# Mutating a nanobody against a DUF736 protein

The target, a DUF736 domain-containing protein from Alphaproteobacteria: MTQIGTFTRNDDGFFGNLSTLTIEAKIAILPAEKSKTENAPDHLIYCEGTAVGAAWDRAGDKAGDYLSVSIDDPSFTQPIRAKLFRSDAENSVWSMHWNRSSKRDGRG

The starting nanobody: QLQLVESGGGLVQAGGSLRLSCTASGSSSLMGWFRQGPGKEREFVAVISSSGDQIYYVDSVKGRFTISRDNAKNTLYLQMNSLKSEDTAVYYCAAVSRSTRSRWYWGKGTRVTVSS

Predicted structure:
């Protein structure tokens, strides 16, 4: 997995940067309004005030909770799909990790 | 249910200042301001943590706007200085209730118009 961002959590918000070879974007991940619709996001993701994506709360098997993240832009050939994990013992620093899917290759 | 009431909007000339207030009916964790300009989607402006010591602004308002809160009065403020025409919008107070966490409650909004 490649780390593409570092975030600080305060209350129910996450604030940080998305940093790749070609992208540098200031990001806020904030609560969404809950919907009765199945699979509605738990969070909306903003870049400079504009909503650019969504996130969902997920339960981890042994590491605890994490966020599943989707960020999209007209310049992307496909959305960035990533996971936001706790990276410190006190739950204030979180890291965003991206992994290219290789399911069709199947070789590992 | 958390109820939020904004006030302080109005008409102001570019370069001027306004102070928005928002009173919440109960205790809140994260609080913030969003805005919706004419023909635009609602956008995030600023957020302040429950303790008041963690603050985040979008870059377009940083250095011009100051968010603050008075937890004893359940009140959120936005001091807006050096206003520009692009700041024209309906400003919405938003807050996360301590009892229902991870849910924004919204005010009805207060209109700010910045004229040239």
């Amino acid at each position: 997995m490649t780390q593409i961002g570092t975030f600080t959590r305060n209350d129910d918000g996450f604030f940080g940067n998305l940093s790749t070879l070609t992208i540098e974007a200031k990001i806020a991940i904030l609560p969404a309004e809950k919907s009765k619709t199945e699979n509605a996001p738990d969070h909306l993701i903003y870049c400079e005030g504009t909503a650019v994506g969504a996130a969902w709360d997920r339960a981890g098997d042994k590491a605890g909770d994490y966020l599943s993240v989707s960020i999209d832009d007209p310049s992307f050939t496909q959305p960035i799909r990533a996971k936001l994990f706790r990276s410190d013992a006190e739950n204030s620093v979180w890291s965003m990790h991206w992994n290219r899917s290789s399911k069709r290759d199947g070789r590992g | 249910q958390l109820q939020l009431v904004e006030s302080g909007g109005g008409l102001v000339q570019a370069g001027g200042s306004l102070r928005l207030s928002c009173t919440a009916s109960g205790s809140s964790s994260l609080m913030g301001w969003f805005r919706q300009g004419p023909g635009k989607e609602r956008e995030f402006v600023a957020v302040i943590s429950s303790s008041g010591d963690q603050i985040y602004y979008v870059d377009s308002v940083k250095g011009r706007f100051t968010i603050s809160r008075d937890n004893a009065k359940n009140t959120l403020y936005l001091q807006m200085n050096s206003l520009k025409s692009e700041d024209t919008a309906v400003y919405y107070c938003a807050a996360v209730s301590r009892s229902t966490r991870s849910r924004w409650y919204w005010g009805k909004g207060t209109r700010v118009t910045v004229s040239s």

The site centres on strands bearing target Phe15, Ala28, Leu30 and Tyr46, a hydrophobic patch bordered by acidic loops. The nanobody's framework covers this patch, while its binding loops (CDRs) meet the edges. Numbering is sequential along each chain, not by an antibody scheme, and residues are the nanobody's unless marked as the target's.

All structures and outcomes are computer predictions, with binding judged by how a model scores the interface.

## Isoleucine in place of Leu30, histidine in place of Tyr56

What comes of reshaping a CDR1 side chain and changing a ring beside CDR2? Computed binding goes down sharply. Originally, Leu30 touches target Asp11, and Tyr56 lies against target Phe15, Lys26 and Ala28. The new design cannot be placed reliably, so contacts cannot explain the drop.

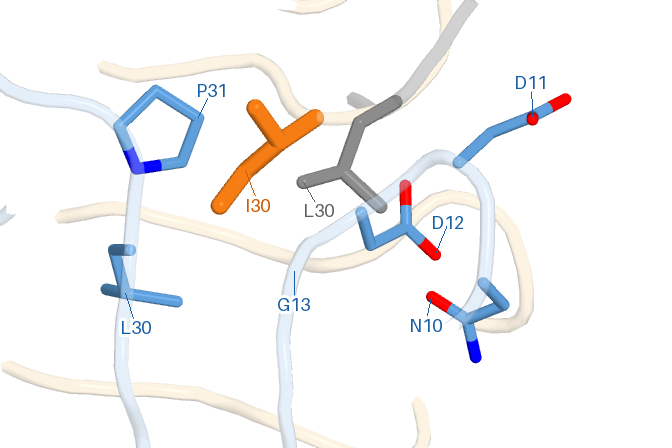
Isoleucine (orange) in place of Leu30 (gray), with target Asp11, Asp12 and Pro31 in blue. The close-ups each come from a single predicted structure, whose polar contacts are dashed; the discussion ignores those that don't recur across predictions.

## Glycine in place of Ser50, arginine in place of Ser102

How does replacing these CDR2 and CDR3 serines fare? Computed binding goes up, and this design becomes the current lead. Position 50 loses its side-chain hydrogen bond to target Asp11 but keeps the backbone one. Position 102 trades a backbone hydrogen bond to target Asp12 for a salt bridge with target Asp57. Charge pairing plausibly helps, though neither mutation is tested alone.

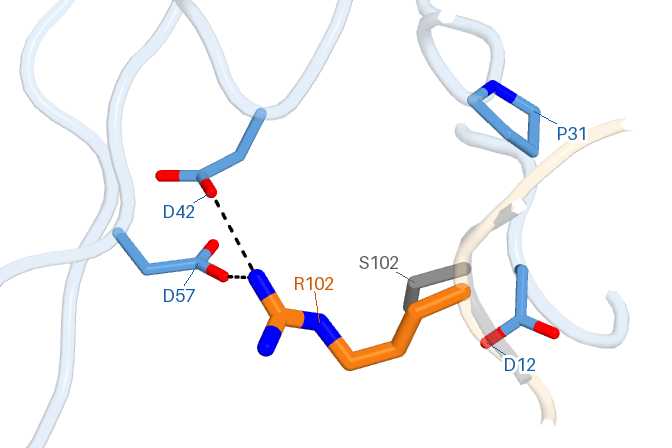
Arginine in place of Ser102, with target Asp12, Asp42 and Asp57.

## Phenylalanine in place of Trp104

Does a smaller ring suit CDR3? The design is superior by the score, and the mutation is kept. Both rings rest on target Pro31, but a hydrogen bond to that residue's backbone gives way to one between the nanobody's backbone and that of target Ala32, perhaps seating the loop better.

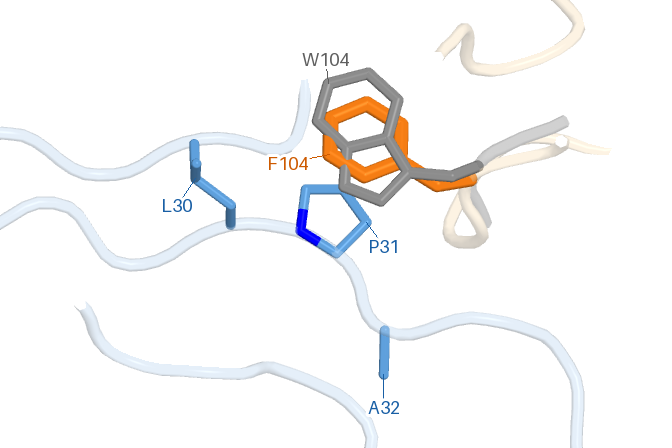
Phenylalanine in place of Trp104, beside target Leu30, Pro31 and Ala32.

## Phenylalanine in place of Tyr56, serine in place of Arg103

What if a hydroxyl and a CDR3 charge go together? Computed binding holds about level, and the current lead stays. Position 56 loses a hydrogen bond to target Asn10, and position 103 its bonds to target Pro41 and Asp42. Packing against target Phe15 and Lys34 survives and may matter more.

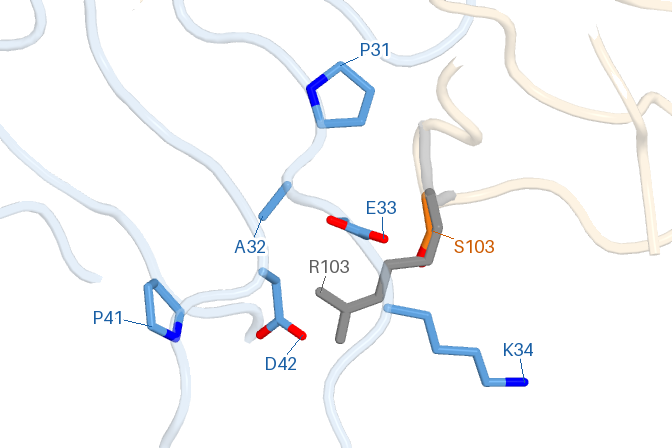
Serine in place of Arg103, near target Lys34, Pro41 and Asp42.

## Serine in place of Arg101

What does shortening this CDR3 residue do? The score hardly moves, and the mutation is dropped. Arg101 only grazes target Asp12, and serine finds no stable partner. Arg102 now pairs with that aspartate but also nears the like charge of target Arg9.

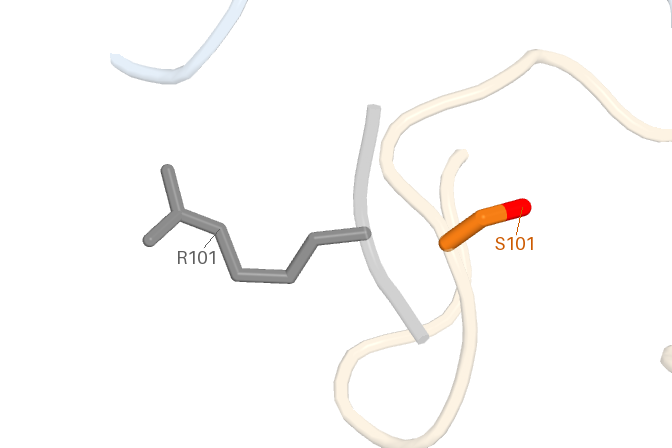
Serine in place of Arg101, with the old nanobody overlaid on the new pose and no target residue near enough to draw.

## Methionine in place of Tyr56, valine in place of Arg102

Do nonpolar side chains suit these positions? The design is far inferior by the score. Methionine still meets target Phe15 but loses the hydrogen bond to target Asn10, while valine gives up the salt bridge to target Asp57. Tyr57 also loses its backbone hydrogen bond to target Lys26. Either mutation could be responsible.

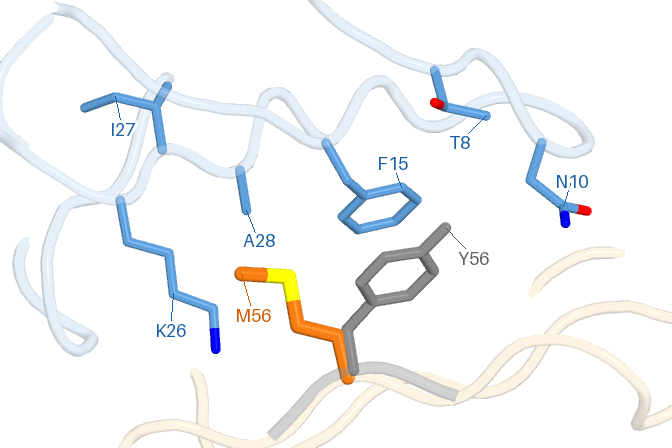
Methionine in place of Tyr56, among target Asn10, Phe15, Lys26 and Ala28.

## Tyrosine in place of Ser49

How does CDR2 take a large ring? Computed binding goes down steeply. Serine just brushes target Asn10 and Asp11, whereas tyrosine presses on both and on target Phe15, and Gln54 loses its contact with target Asn10. The extra bulk may crowd this edge.

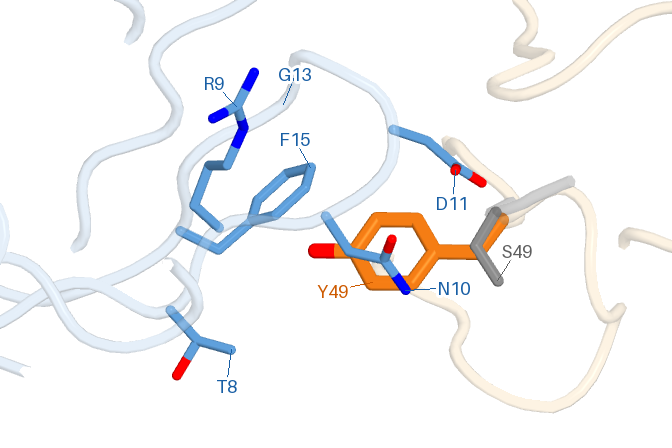
Tyrosine in place of Ser49, with target Asn10, Asp11 and Phe15.

## Glycine in place of Gln54

What follows from removing a CDR2 side chain? Computed binding goes up, making this the current lead. Glutamine lies against target Asn10, which glycine scarcely reaches. The contacts do not explain the gain, though glycine may let the loop turn with less strain.

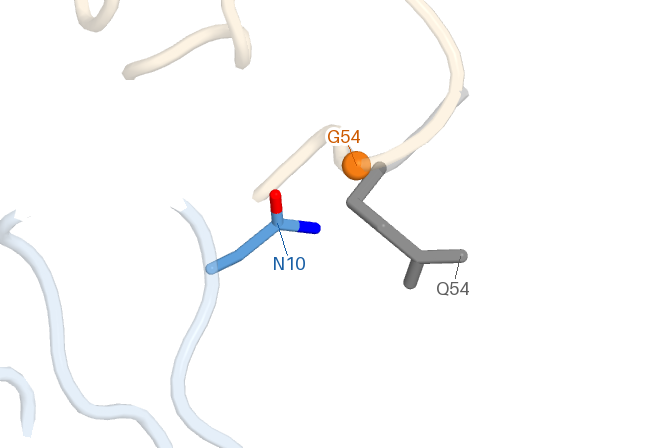
Glycine in place of Gln54, near target Asn10.

## Leucine in place of Val47, tyrosine in place of Arg102

What about a larger framework residue with another ring in CDR3? By the score, this design is much inferior. Leucine keeps valine's contacts with target Phe15 and Leu30. Tyrosine merely skims the surface where arginine now bridges target Asp42 and Asp57, and nanobody Leu30 loses its hold on target Asp11 and Pro31. The missing charge is a plausible cause, but leucine may contribute.

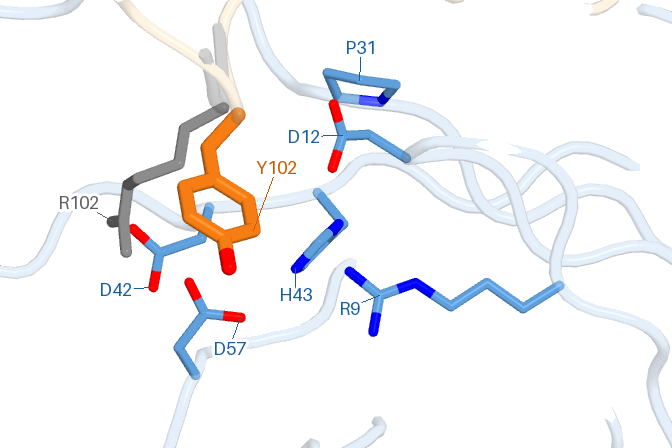
Tyrosine in place of Arg102, near target Asp42, His43 and Asp57.

## Arginine in place of Ser49

Does a positive charge suit this part of CDR2? Computed binding goes down. Unlike serine, arginine presses against target Asn10 and Asp11 and hydrogen-bonds to the former, yet it forms no salt bridge. As with tyrosine, size may be the problem.

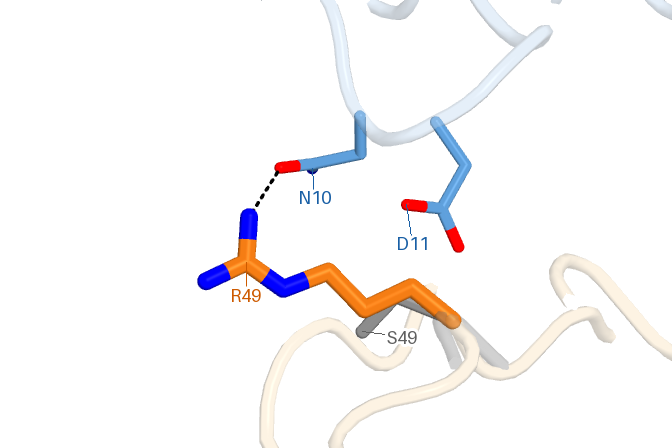
Arginine in place of Ser49, beside target Asn10 and Asp11.

## Serine in place of Thr100, glycine in place of Arg103

How does trimming CDR3 at both positions turn out? The design roughly ties with the current lead, which stays. Neither residue at position 100 has a lasting target contact. Glycine gives up arginine's bonds to target Pro41 and Asp42, while Arg101 loses both an attraction to target Asp12 and a repulsion from target Arg9.

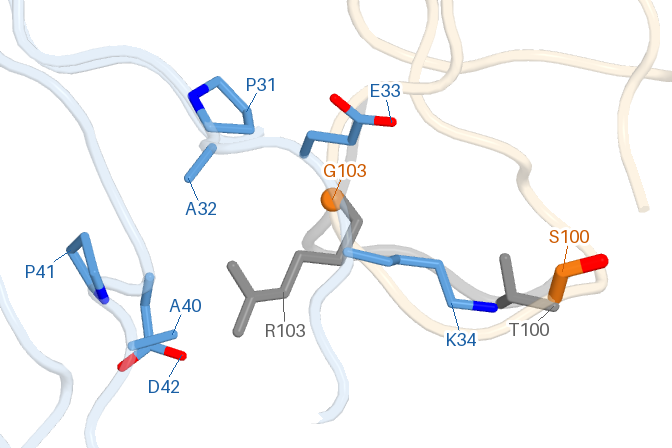
Glycine in place of Arg103 and serine in place of Thr100, with target Lys34, Pro41 and Asp42.

## Lysine in place of Arg102

Does the kind of positive group matter? Computed binding is essentially unchanged, and arginine stays. Lysine keeps the salt bridge to target Asp57 but not to target Asp42, suggesting that charge counts for more than exact pairing.

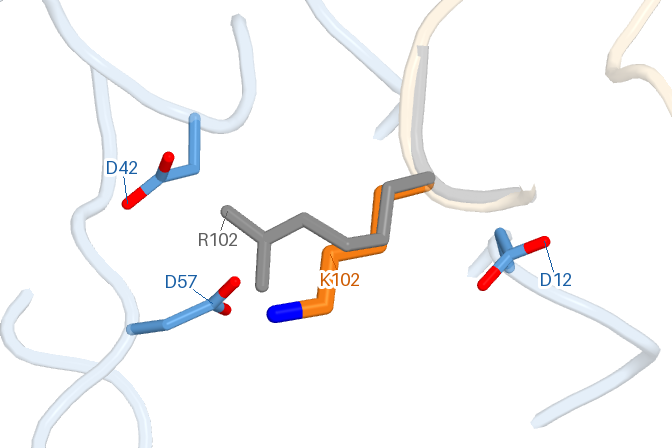
Lysine in place of Arg102, with target Asp12, Asp42 and Asp57.

## Glycine in place of Arg103

What does this mutation do alone? It scores about the same and is not kept. The bonds from position 103 to target Pro41 and Asp42 again appear dispensable. Arg102 also loses its bridge to target Asp57, so even that pairing seems optional.

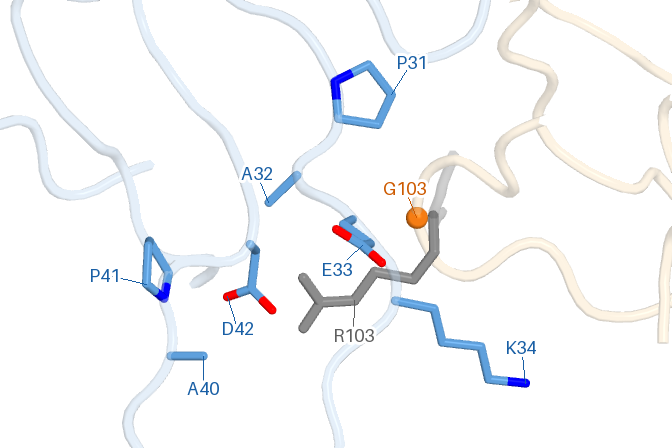
Glycine in place of Arg103, near target Lys34, Pro41 and Asp42.

## Tryptophan in place of Phe104

What happens when the original ring returns? Computed binding stays about level, and phenylalanine remains. The hydrogen bond shifts from target Ala32 back to target Pro31, and both rings cover that proline. Phenylalanine's earlier advantage does not recur now that Gly54 is present, for reasons the contacts leave unclear.

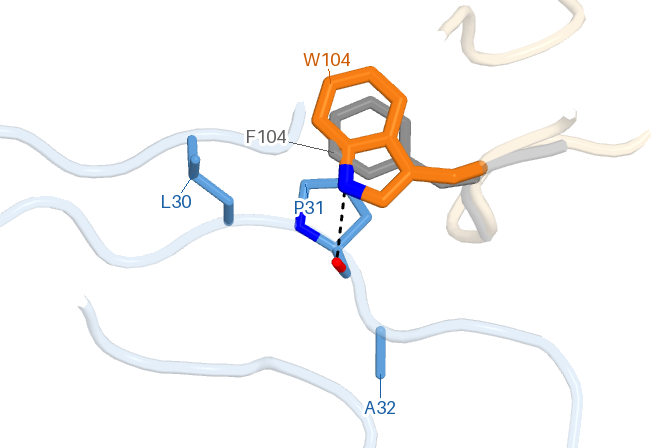
Tryptophan in place of Phe104, beside target Leu30, Pro31 and Ala32.

## Lysine in place of Arg102, glycine in place of Arg103

How do these mutations combine? The design is comparable by the score and is not adopted. Glycine again sheds the bonds of Arg103, while lysine bridges both target Asp42 and Asp57. One positive residue may be enough for this acidic pair.

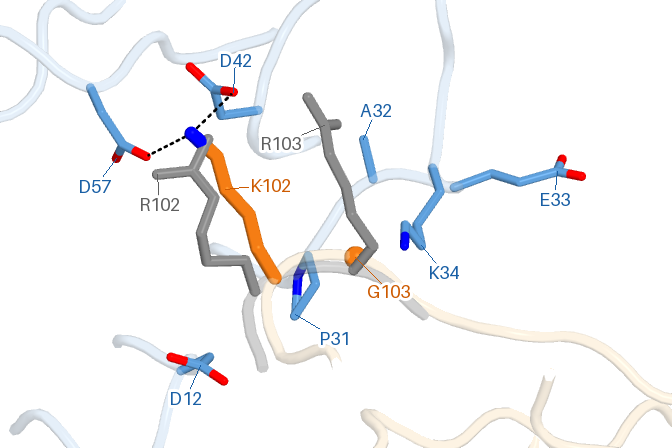
Lysine in place of Arg102 and glycine in place of Arg103, with target Lys34, Asp42 and Asp57.

## Isoleucine in place of Arg101, asparagine in place of Phe104

What if one CDR3 position turns nonpolar and another polar? Computed binding goes far down. Position 101 leaves target Asp12 for target His43. Asparagine touches and hydrogen-bonds to target Pro31 and Ala32, but offers no ring. Framework contacts with target Lys26, Ala28 and Gly49 are also lost, hinting at a wider shift that neither mutation can be singled out for.

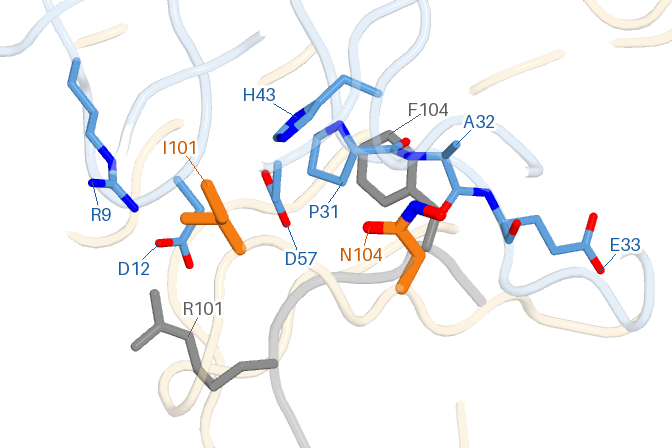
Isoleucine in place of Arg101 and asparagine in place of Phe104, with target Asp12, Pro31, Ala32 and His43.

## The final design

The best design has glycine in place of Ser50 and Gln54, arginine in place of Ser102, and phenylalanine in place of Trp104. Its computed binding is far above the starting nanobody's, and its interface is predicted with confidence.

Its sequence: QLQLVESGGGLVQAGGSLRLSCTASGSSSLMGWFRQGPGKEREFVAVISGSGDGIYYVDSVKGRFTISRDNAKNTLYLQMNSLKSEDTAVYYCAAVSRSTRRRFYWGKGTRVTVSS

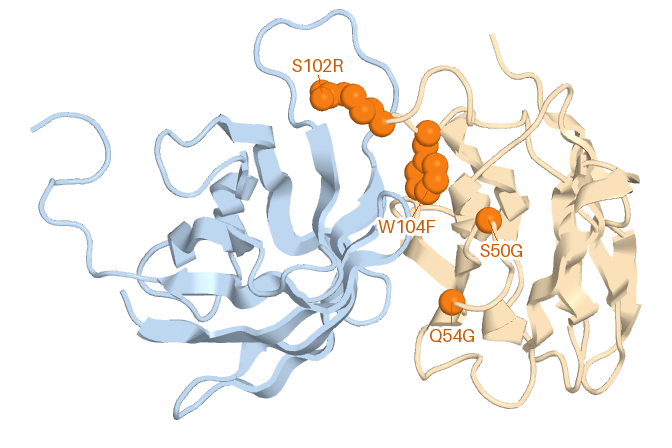
The final complex, with the target pale blue, the nanobody pale orange and the mutated side chains as orange spheres.

## What this target wants

The predictions favor a hydrophobic core of Phe34, Phe44, Val47 and Tyr56 over the target's strands, although no design tests these individually. Backbone hydrogen bonds to target Asp11, Lys26, Ala32, Glu48 and Gly49 surround it.

In CDR3, they favor arginine or lysine at 102, facing target Asp42 and Asp57, and an aromatic ring at 104 against target Pro31. Designs that give up either score far lower, though each carries another mutation. Arg101 and Arg103 are each replaceable despite their salt bridges.

In CDR2, they favor small residues: serine at 49 and glycine at 54, with glycine also accommodated at 50. Bulk at 49 is best avoided, since it adds contacts yet lowers predicted binding.